User: The target is the head-tail adaptor protein from Sphingomonas, or possibly one domain of it, and the binder is a 125-residue nanobody.

Target: MSAEFAGALTQRVAILRRSADRDDLGGAAGDWSVVAGAWAALEPITAAAWGEGDLPTATPRWRAVLRVGADVAPGDRLQWRLLLLTVRTVGTDPAWPDRIALTLEEDR

Starting nanobody: QVQLVESGGGLVQAGGSLRLACIASGRTLSIKASAWFRQAPGKEREFVAAIHTEFGLPYYGESVKGRFTISRDNAKNTVYLQMNRLKPEDTAVYFCAASRGTGKLLEDPQDYDFWGQGTQVTVSS

Predicted starting complex, target first:
């Protein structure tokens, strides 16, 4: 990983994943737990810049970049500051093998 | 099953500091997130800060960011709120809260399962 890329990962996020199993207290499937902390770069995706007809304007979207190998999957949530962001896609670009890119939607 | 008790409130002059503590007892291993809220007379309860039990990740309301620090001592089952550069606008009853889950809105009081009785903080000019 280049030093320039590592220095751009300035935002701390918690990666949350929903459990498939019930816990000991009889909790419903889908309880969330923090599975990792990670450093990320985040930027918003504006509706005007990306075509408003593709998404409702009330559903803000974000792009995030993390190190390759980060433990994150579609359906996970990122807690970033006070925002809760659902991971929609996780992708790689062969030109940039040291990183992964996420698209995220704000919850509620 | 979880009891929360706040302490450390009091009267302080503007620019001063206070440290609040929230001691948990009972089934404390069930706590996944802890928070501080505050309520001034005639106002709605306002989110101040939260911390995840796992990894100790902190979160702050905009009005207190840079002045307040939330932390957790797992050995003592205690969550602290260090309040610096206090302003008269910080005057409120401060409540400790805890949740059995994460993945909820940290700012929403309805997402917290357990609450303390509150401690008064008064900041005089």
């Amino acid at each position: 990983m280049s030093a320039e890329f590592a220095g751009a990962l300035t935002q701390r996020v918690a990666i949350l994943r929903r459990s498939a199993d019930r816990d000991d207290l009889g909790g419903a499937a889908g309880d969330w737990s923090v599975v990792a902390g990670a450093w990320a770069a985040l930027e918003p995706i504006t509706a005007a810049a990306w075509g408003e007809g593709d998404l409702p304007t009330a559903t803000p979207r974000w792009r995030a970049v993390l190190r390759v190998g980060a433990d994150v999957a579609p359906g996970d949530r990122l807690q970033w500051r006070l925002l809760l962001l659902t991971v929609r896609t996780v992708g790689t670009d062969p030109a940039w093998p040291d990183r992964i890119a996420l698209t995220l939607e704000e919850d509620r | 099953q979880v009891q929360l008790v706040e302490s450390g409130g009091g009267l302080v002059q503007a620019g001063g500091s206070l440290r609040l503590a929230c001691i948990a007892s009972g089934r404390t291993l069930s706590i996944k997130a802890s928070a501080w809220f505050r309520q001034a007379p005639g106002k709605e309860r306002e989110f101040v800060a939260a911390i995840h039990t796992e990894f100790g990740l902190p979160y702050y309301g905009e009005s207190v960011k840079g002045r307040f620090t939330i932390s957790r001592d797992n050995a003592k089952n205690t969550v602290y709120l260090q309040m610096n550069r206090l302003k008269p606008e910080d005057t409120a009853v401060y409540f400790c809260a805890a949740s059995r889950g994460t993945g909820k809105l940290l700012e929403d009081p309805q997402d917290y399962d357990f609450w303390g009785q509150g401690t008064q903080v008064t900041v005089s000019s």

Where is the site?

Expert: It covers strands within the target's residues 12–16, 32–37 and 77–84, plus a short loop at Arg81 and Leu82. Numbering runs sequentially along each chain, without an antibody scheme. All structures and outcomes here come from computation, not experiment.

User: Does T102N, in CDR3, make the nanobody less effective at binding?

Expert: Yes, it is predicted to be less effective. Neither the starting design nor this one settles into a reliable pose, so contacts cannot say why. The start remains the working design.

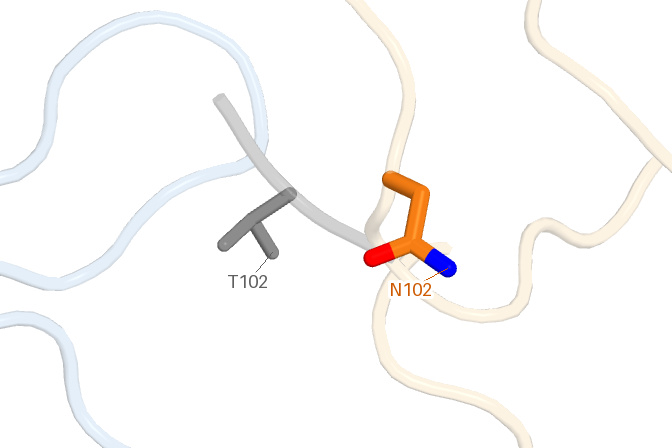
T102N, with the old binder overlaid on the new pose: old side chain gray, new one orange, and no target residue (blue in other close-ups) near enough to draw. Dashes in these pictures mark polar contacts in a single prediction; a bond that most other predictions lack is treated as absent in the text.

User: Weaker or stronger with S30T+G103R?

Expert: Weaker, by prediction. These mutations add a methyl group in CDR1 and a long, charged side chain in CDR3. The pose stays uncertain, and neither can be blamed individually.

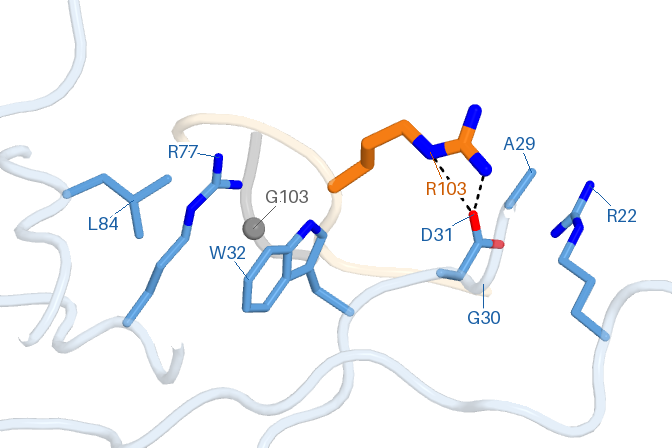
G103R, with target residues including Arg22, Asp31, Trp32 and Arg77.

User: Does H52I undermine the working design?

Expert: Yes, it lowers the predicted binding. A branched aliphatic side chain replaces a polar aromatic ring in CDR2, but there is still no dependable pose to interpret. His52 stays.

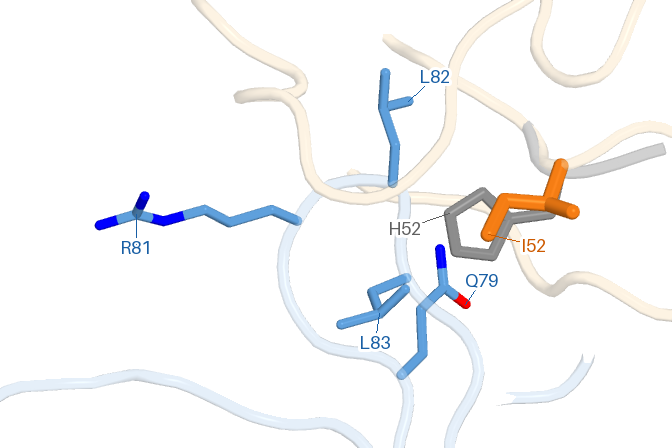
H52I, with the old binder overlaid on the new pose, and target Gln79, Arg81, Leu82 and Leu83.

User: Would T102V compromise the hold on the target?

Expert: Unlikely; the modelled hold tightens. A credible pose now emerges, with Val102 against the target's Trp32, Ser33 and Val34. Valine has threonine's shape with a methyl in place of the hydroxyl. Since polar asparagine also does poorly, this patch seems to prefer a nonpolar partner. T102V enters the working design.

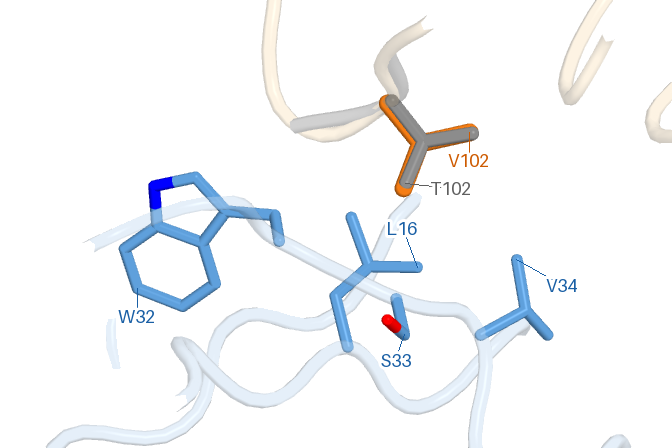
T102V, with target Leu16, Trp32, Ser33 and Val34.

User: I need a binder at least as good as the working design. Does L106Q clear that bar?

Expert: No, it is predicted to fall far short. Leu106, in CDR3, rests on the target's Gln79 and Leu82, whereas with glutamine the pose becomes unreliable. A polar amide is probably a poor partner for that target leucine.

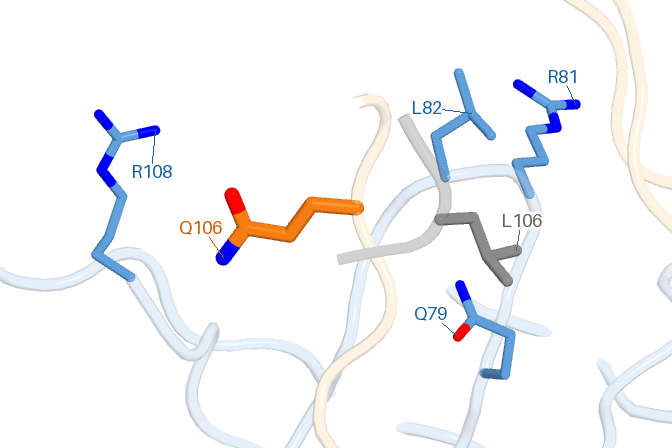
L106Q, overlaid on the earlier design's pose, with target Gln79, Arg81, Leu82 and Arg108.

User: Is it correct that Y59W outperforms the working design?

Expert: Incorrect; its computed binding is much poorer. Tyr59, in CDR2, lies against the target's Gln79 and Arg81, and tryptophan leaves no trustworthy pose. Its double ring may be too bulky here, and it lacks tyrosine's hydroxyl.

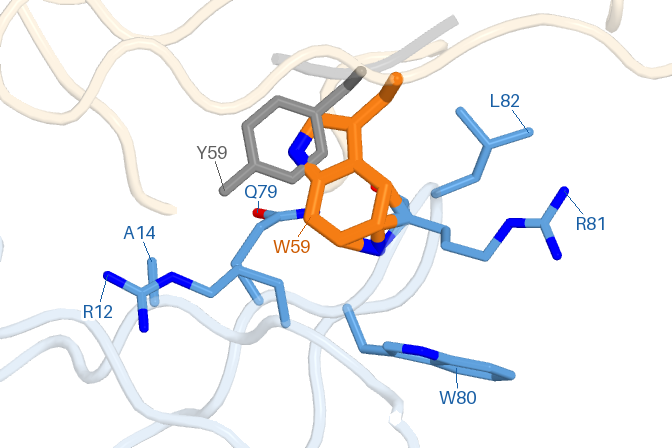
Y59W, with target residues including Gln79, Trp80, Arg81 and Leu82.

User: Does L106I make the binder less effective?

Expert: Yes, less effective in the prediction. Isoleucine keeps leucine's contact with the target's Leu82 but loses Gln79. It is similarly hydrophobic but branches closer to the backbone, so shape appears to matter too. Leu106 stays.

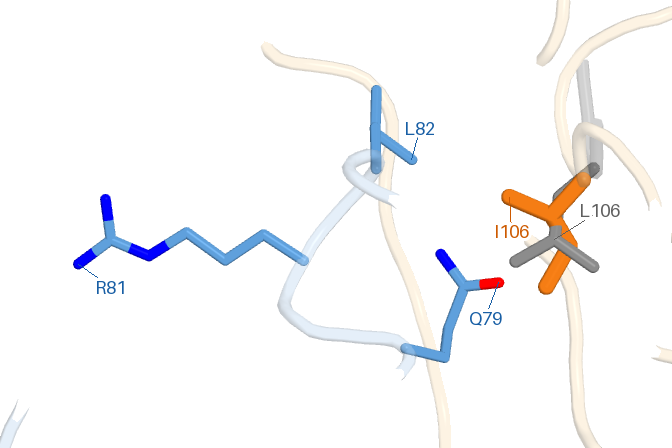
L106I, with target Gln79, Arg81 and Leu82.

User: Is binding weaker or stronger with H52F+L105K?

Expert: Stronger, as modelled. His52 touches the target's Val34 and Gln79; Phe52 keeps both and adds Ala14, plausibly because a larger, nonpolar ring suits those hydrophobic side chains. In CDR3, Leu105 only grazes the target's Leu84, and Lys105 only grazes its Arg108. The contacts point toward phenylalanine, but the pairing prevents assigning credit. Both mutations are carried forward.

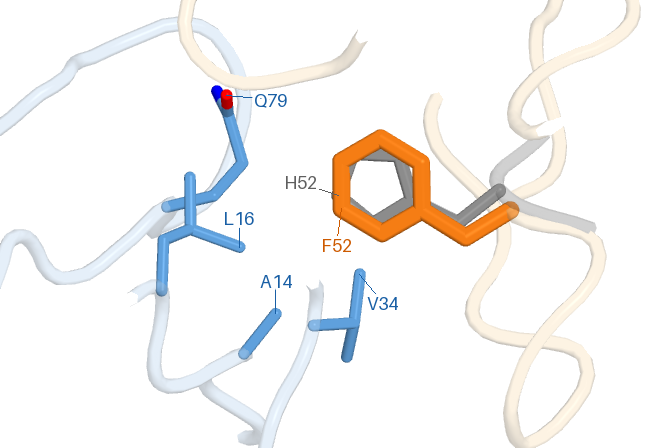
H52F, with target Ala14, Leu16, Val34 and Gln79.

User: Does F55V undermine what the working design does well?

Expert: Yes, predicted binding drops. Phe55, in CDR2, spreads across the target's Val34, Val35 and Ala36. Valine misses Val35, and the binder's neighboring Glu54 loses its contact with Val34. The smaller side chain probably covers too little of this nonpolar stretch.

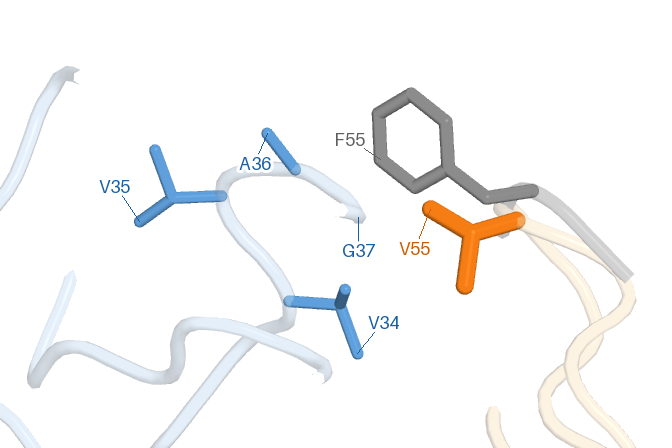
F55V, with target Val34, Val35, Ala36 and Gly37.

User: Would L57K compromise the hold?

Expert: Yes, severely, according to the prediction. Leu57, in CDR2, contacts the target's Arg12 and Ala14; lysine retains only Arg12, a fellow positive charge. The binder's Phe55 also shifts from target Val35 and Ala36 to Arg12, Val13 and Ala14, while its Val102 loses Val34. The charge seems to unsettle packing well beyond its own position.

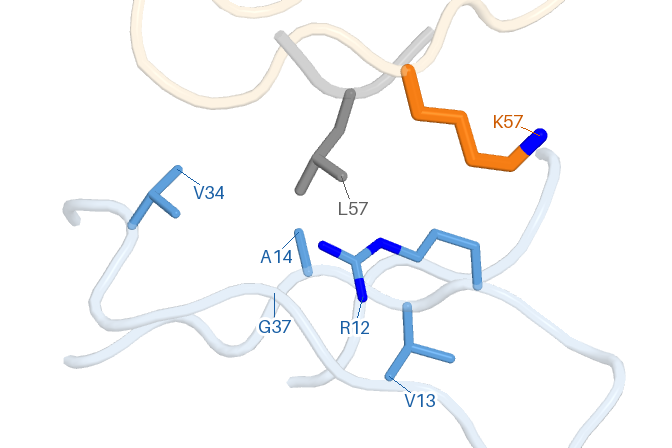
L57K, with target Arg12, Val13, Ala14, Val34 and Gly37.

User: Is L29S at least as good as the working design?

Expert: Yes, it roughly matches it in predicted binding. Neither leucine nor serine at this CDR1 position makes a lasting contact with the target, which probably explains the tolerance. With no gain, the working design keeps Leu29.

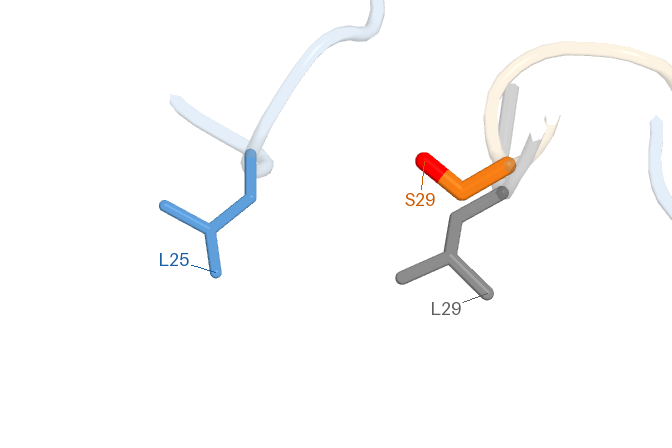
L29S, with target Leu25.

User: Would it be correct to say F55K outperforms the working design?

Expert: No, it is predicted to underperform by a wide margin. Where phenylalanine sits firmly on the target's Val34, Val35 and Ala36, lysine merely brushes them. A flexible, charged chain likely gains little from this hydrophobic surface, and it fares worse than valine.

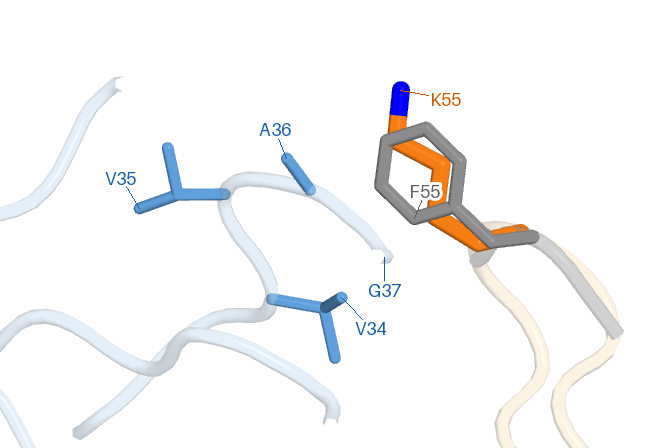
F55K, with target Val34, Val35, Ala36 and Gly37.

User: Is the binder less effective with L57N+G103M?

Expert: Yes, far less, as computed. In the working design, Leu57 meets the target's Arg12 and Ala14, and Gly103 makes a backbone hydrogen bond to its Arg77. The double mutant has no reliable pose. Asparagine may be too polar, or methionine may crowd a backbone that needs to approach closely; the effects cannot be separated.

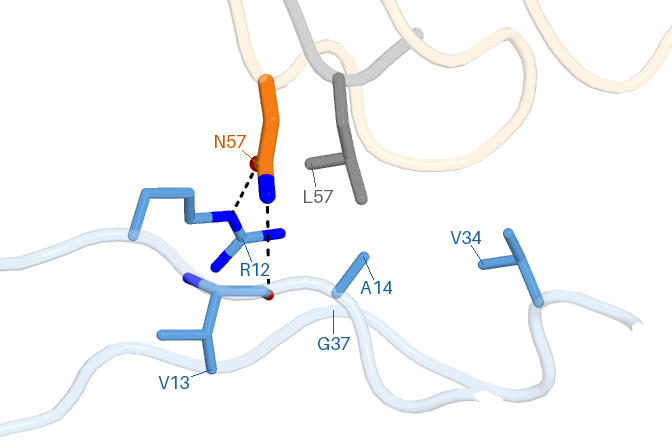
L57N, with target Arg12, Val13, Ala14, Val34 and Gly37.

User: Weaker or stronger with Y59L?

Expert: Much weaker, by prediction. Leucine still touches the target's Gln79 and Arg81, and the binder's Leu57 gains Val13. However, its Leu106 loses target Gln79 and Leu82, and its Glu54 loses Val34. Taken with the tryptophan result, this suggests that tyrosine's particular shape or hydroxyl helps seat the surrounding interface.

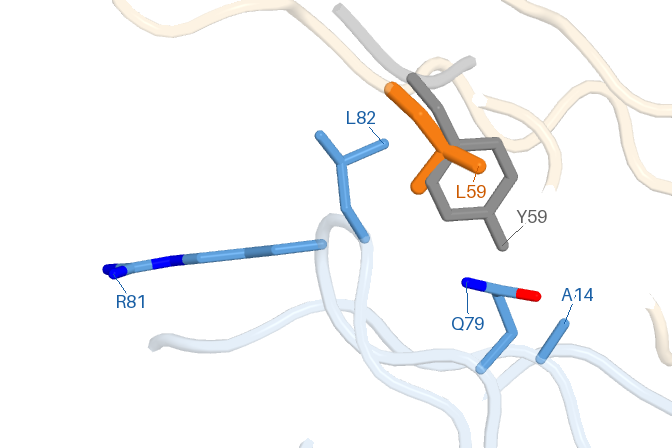
Y59L, with target Ala14, Gln79, Arg81 and Leu82.

User: Does L57I undermine the working design?

Expert: No, it builds on it, with stronger predicted binding. Isoleucine keeps the contact with the target's Ala14 and gives up Arg12, while the binder's Tyr59 gains a hydrogen bond to the backbone of target Gln79. Unlike lysine or asparagine, it keeps the position nonpolar, and its branching may let the tyrosine settle better. L57I joins the working design.

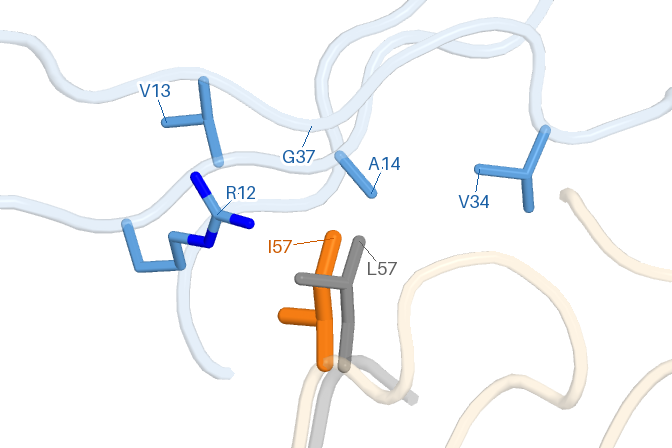
L57I, with target Arg12, Val13, Ala14, Val34 and Gly37.

User: Is F52M likely to compromise the hold?

Expert: Yes, the modelled hold loosens. Methionine retains the target's Ala14 and Gln79 but loses Val34. Two hydrogen bonds to the target's backbone also disappear, from the binder's Lys32 to Trp32 and from its Tyr59 to Gln79. A rigid ring may brace this region better, which would also fit isoleucine trailing histidine earlier.

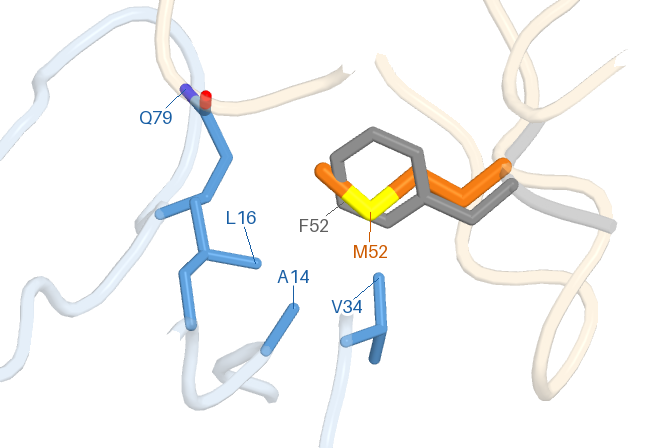
F52M, with target Ala14, Leu16, Val34 and Gln79.

User: Does K32L clear the bar set by the working design?

Expert: No, its predicted binding falls well below it. The binder's Lys32, in CDR1, hydrogen-bonds to the backbone of the target's Trp32. Leucine's side chain cannot donate a hydrogen bond, and the pose becomes uncertain, suggesting that this polar link helps anchor the nanobody.

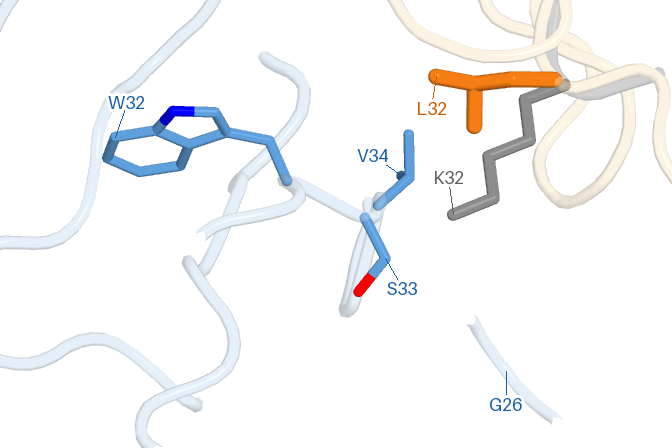
K32L, overlaid on the earlier design's pose, with target Gly26, Trp32, Ser33 and Val34.

User: Is it correct that F55W outperforms the working design?

Expert: Incorrect; it underperforms in the prediction. Tryptophan keeps the target's Val34, Val35 and Ala36 and adds Gly37. Yet the binder's Glu54 loses Val34, and its Tyr59 loses the hydrogen bond to Gln79. The extra bulk apparently costs more elsewhere in CDR2 than it gains locally.

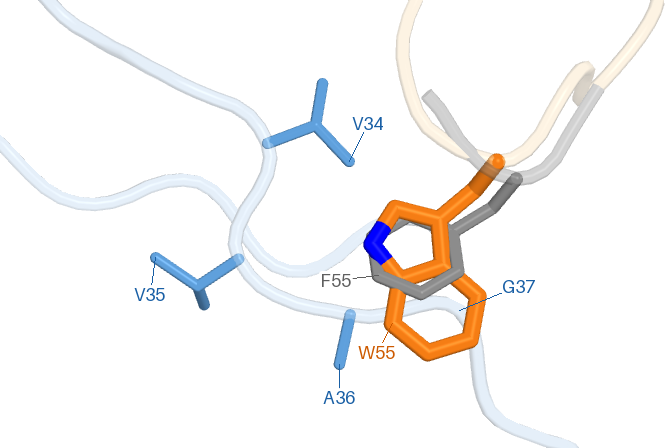
F55W, with target Val34, Val35, Ala36 and Gly37.

User: Which design is best overall?

Expert: The one carrying H52F+L57I+T102V+L105K. Its predicted binding is far better than the start's, though the modelled interface is only moderately certain and real binding is unknown.

Final nanobody: QVQLVESGGGLVQAGGSLRLACIASGRTLSIKASAWFRQAPGKEREFVAAIFTEFGIPYYGESVKGRFTISRDNAKNTVYLQMNRLKPEDTAVYFCAASRGVGKKLEDPQDYDFWGQGTQVTVSS

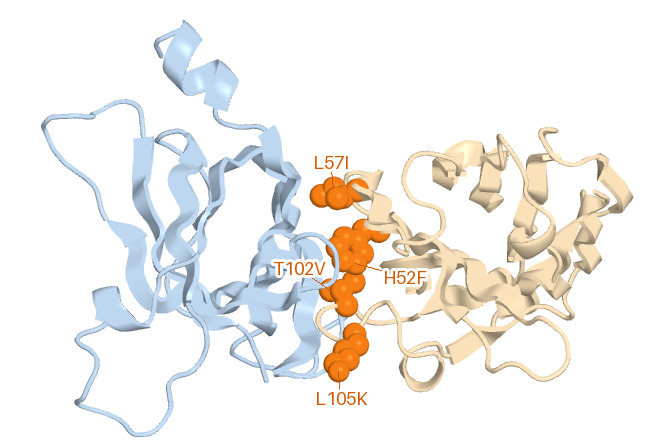
The whole final complex, with the target pale blue, the binder pale orange and side chains that differ from the start as orange spheres.

User: What does this target want from a binder?

Expert: The predictions favor closely fitted hydrophobic side chains around the target's Ala14 and Val34. In CDR2, that means Phe52 bridging target Ala14, Val34 and Gln79, Phe55 covering Val34 through Ala36, and Ile57 on Ala14. In CDR3, it means a small nonpolar Val102 against target Leu16 and Trp32 through Val34, and Leu106 on Gln79 and Leu82.

They also favor keeping the binder's hydrogen bonds: Lys32 to the backbone of target Trp32, Tyr59 to the backbone of Gln79, and the backbone link from Gly103 to Arg77, although glycine is never replaced alone. The binder's Glu54 and framework Phe47 add packing on target Val34 and Leu82 respectively. Its framework Lys65 sits near target Arg81, an untested possible repulsion.

The predictions argue against lysine at binder positions 55 and 57, polar side chains at 102 and 106, and aliphatic replacements at 32, 52 and 59. Fit counts as well as hydrophobicity: valine seems too small at 55, tryptophan too large at 55 and 59, and isoleucine suits 57 but not 106.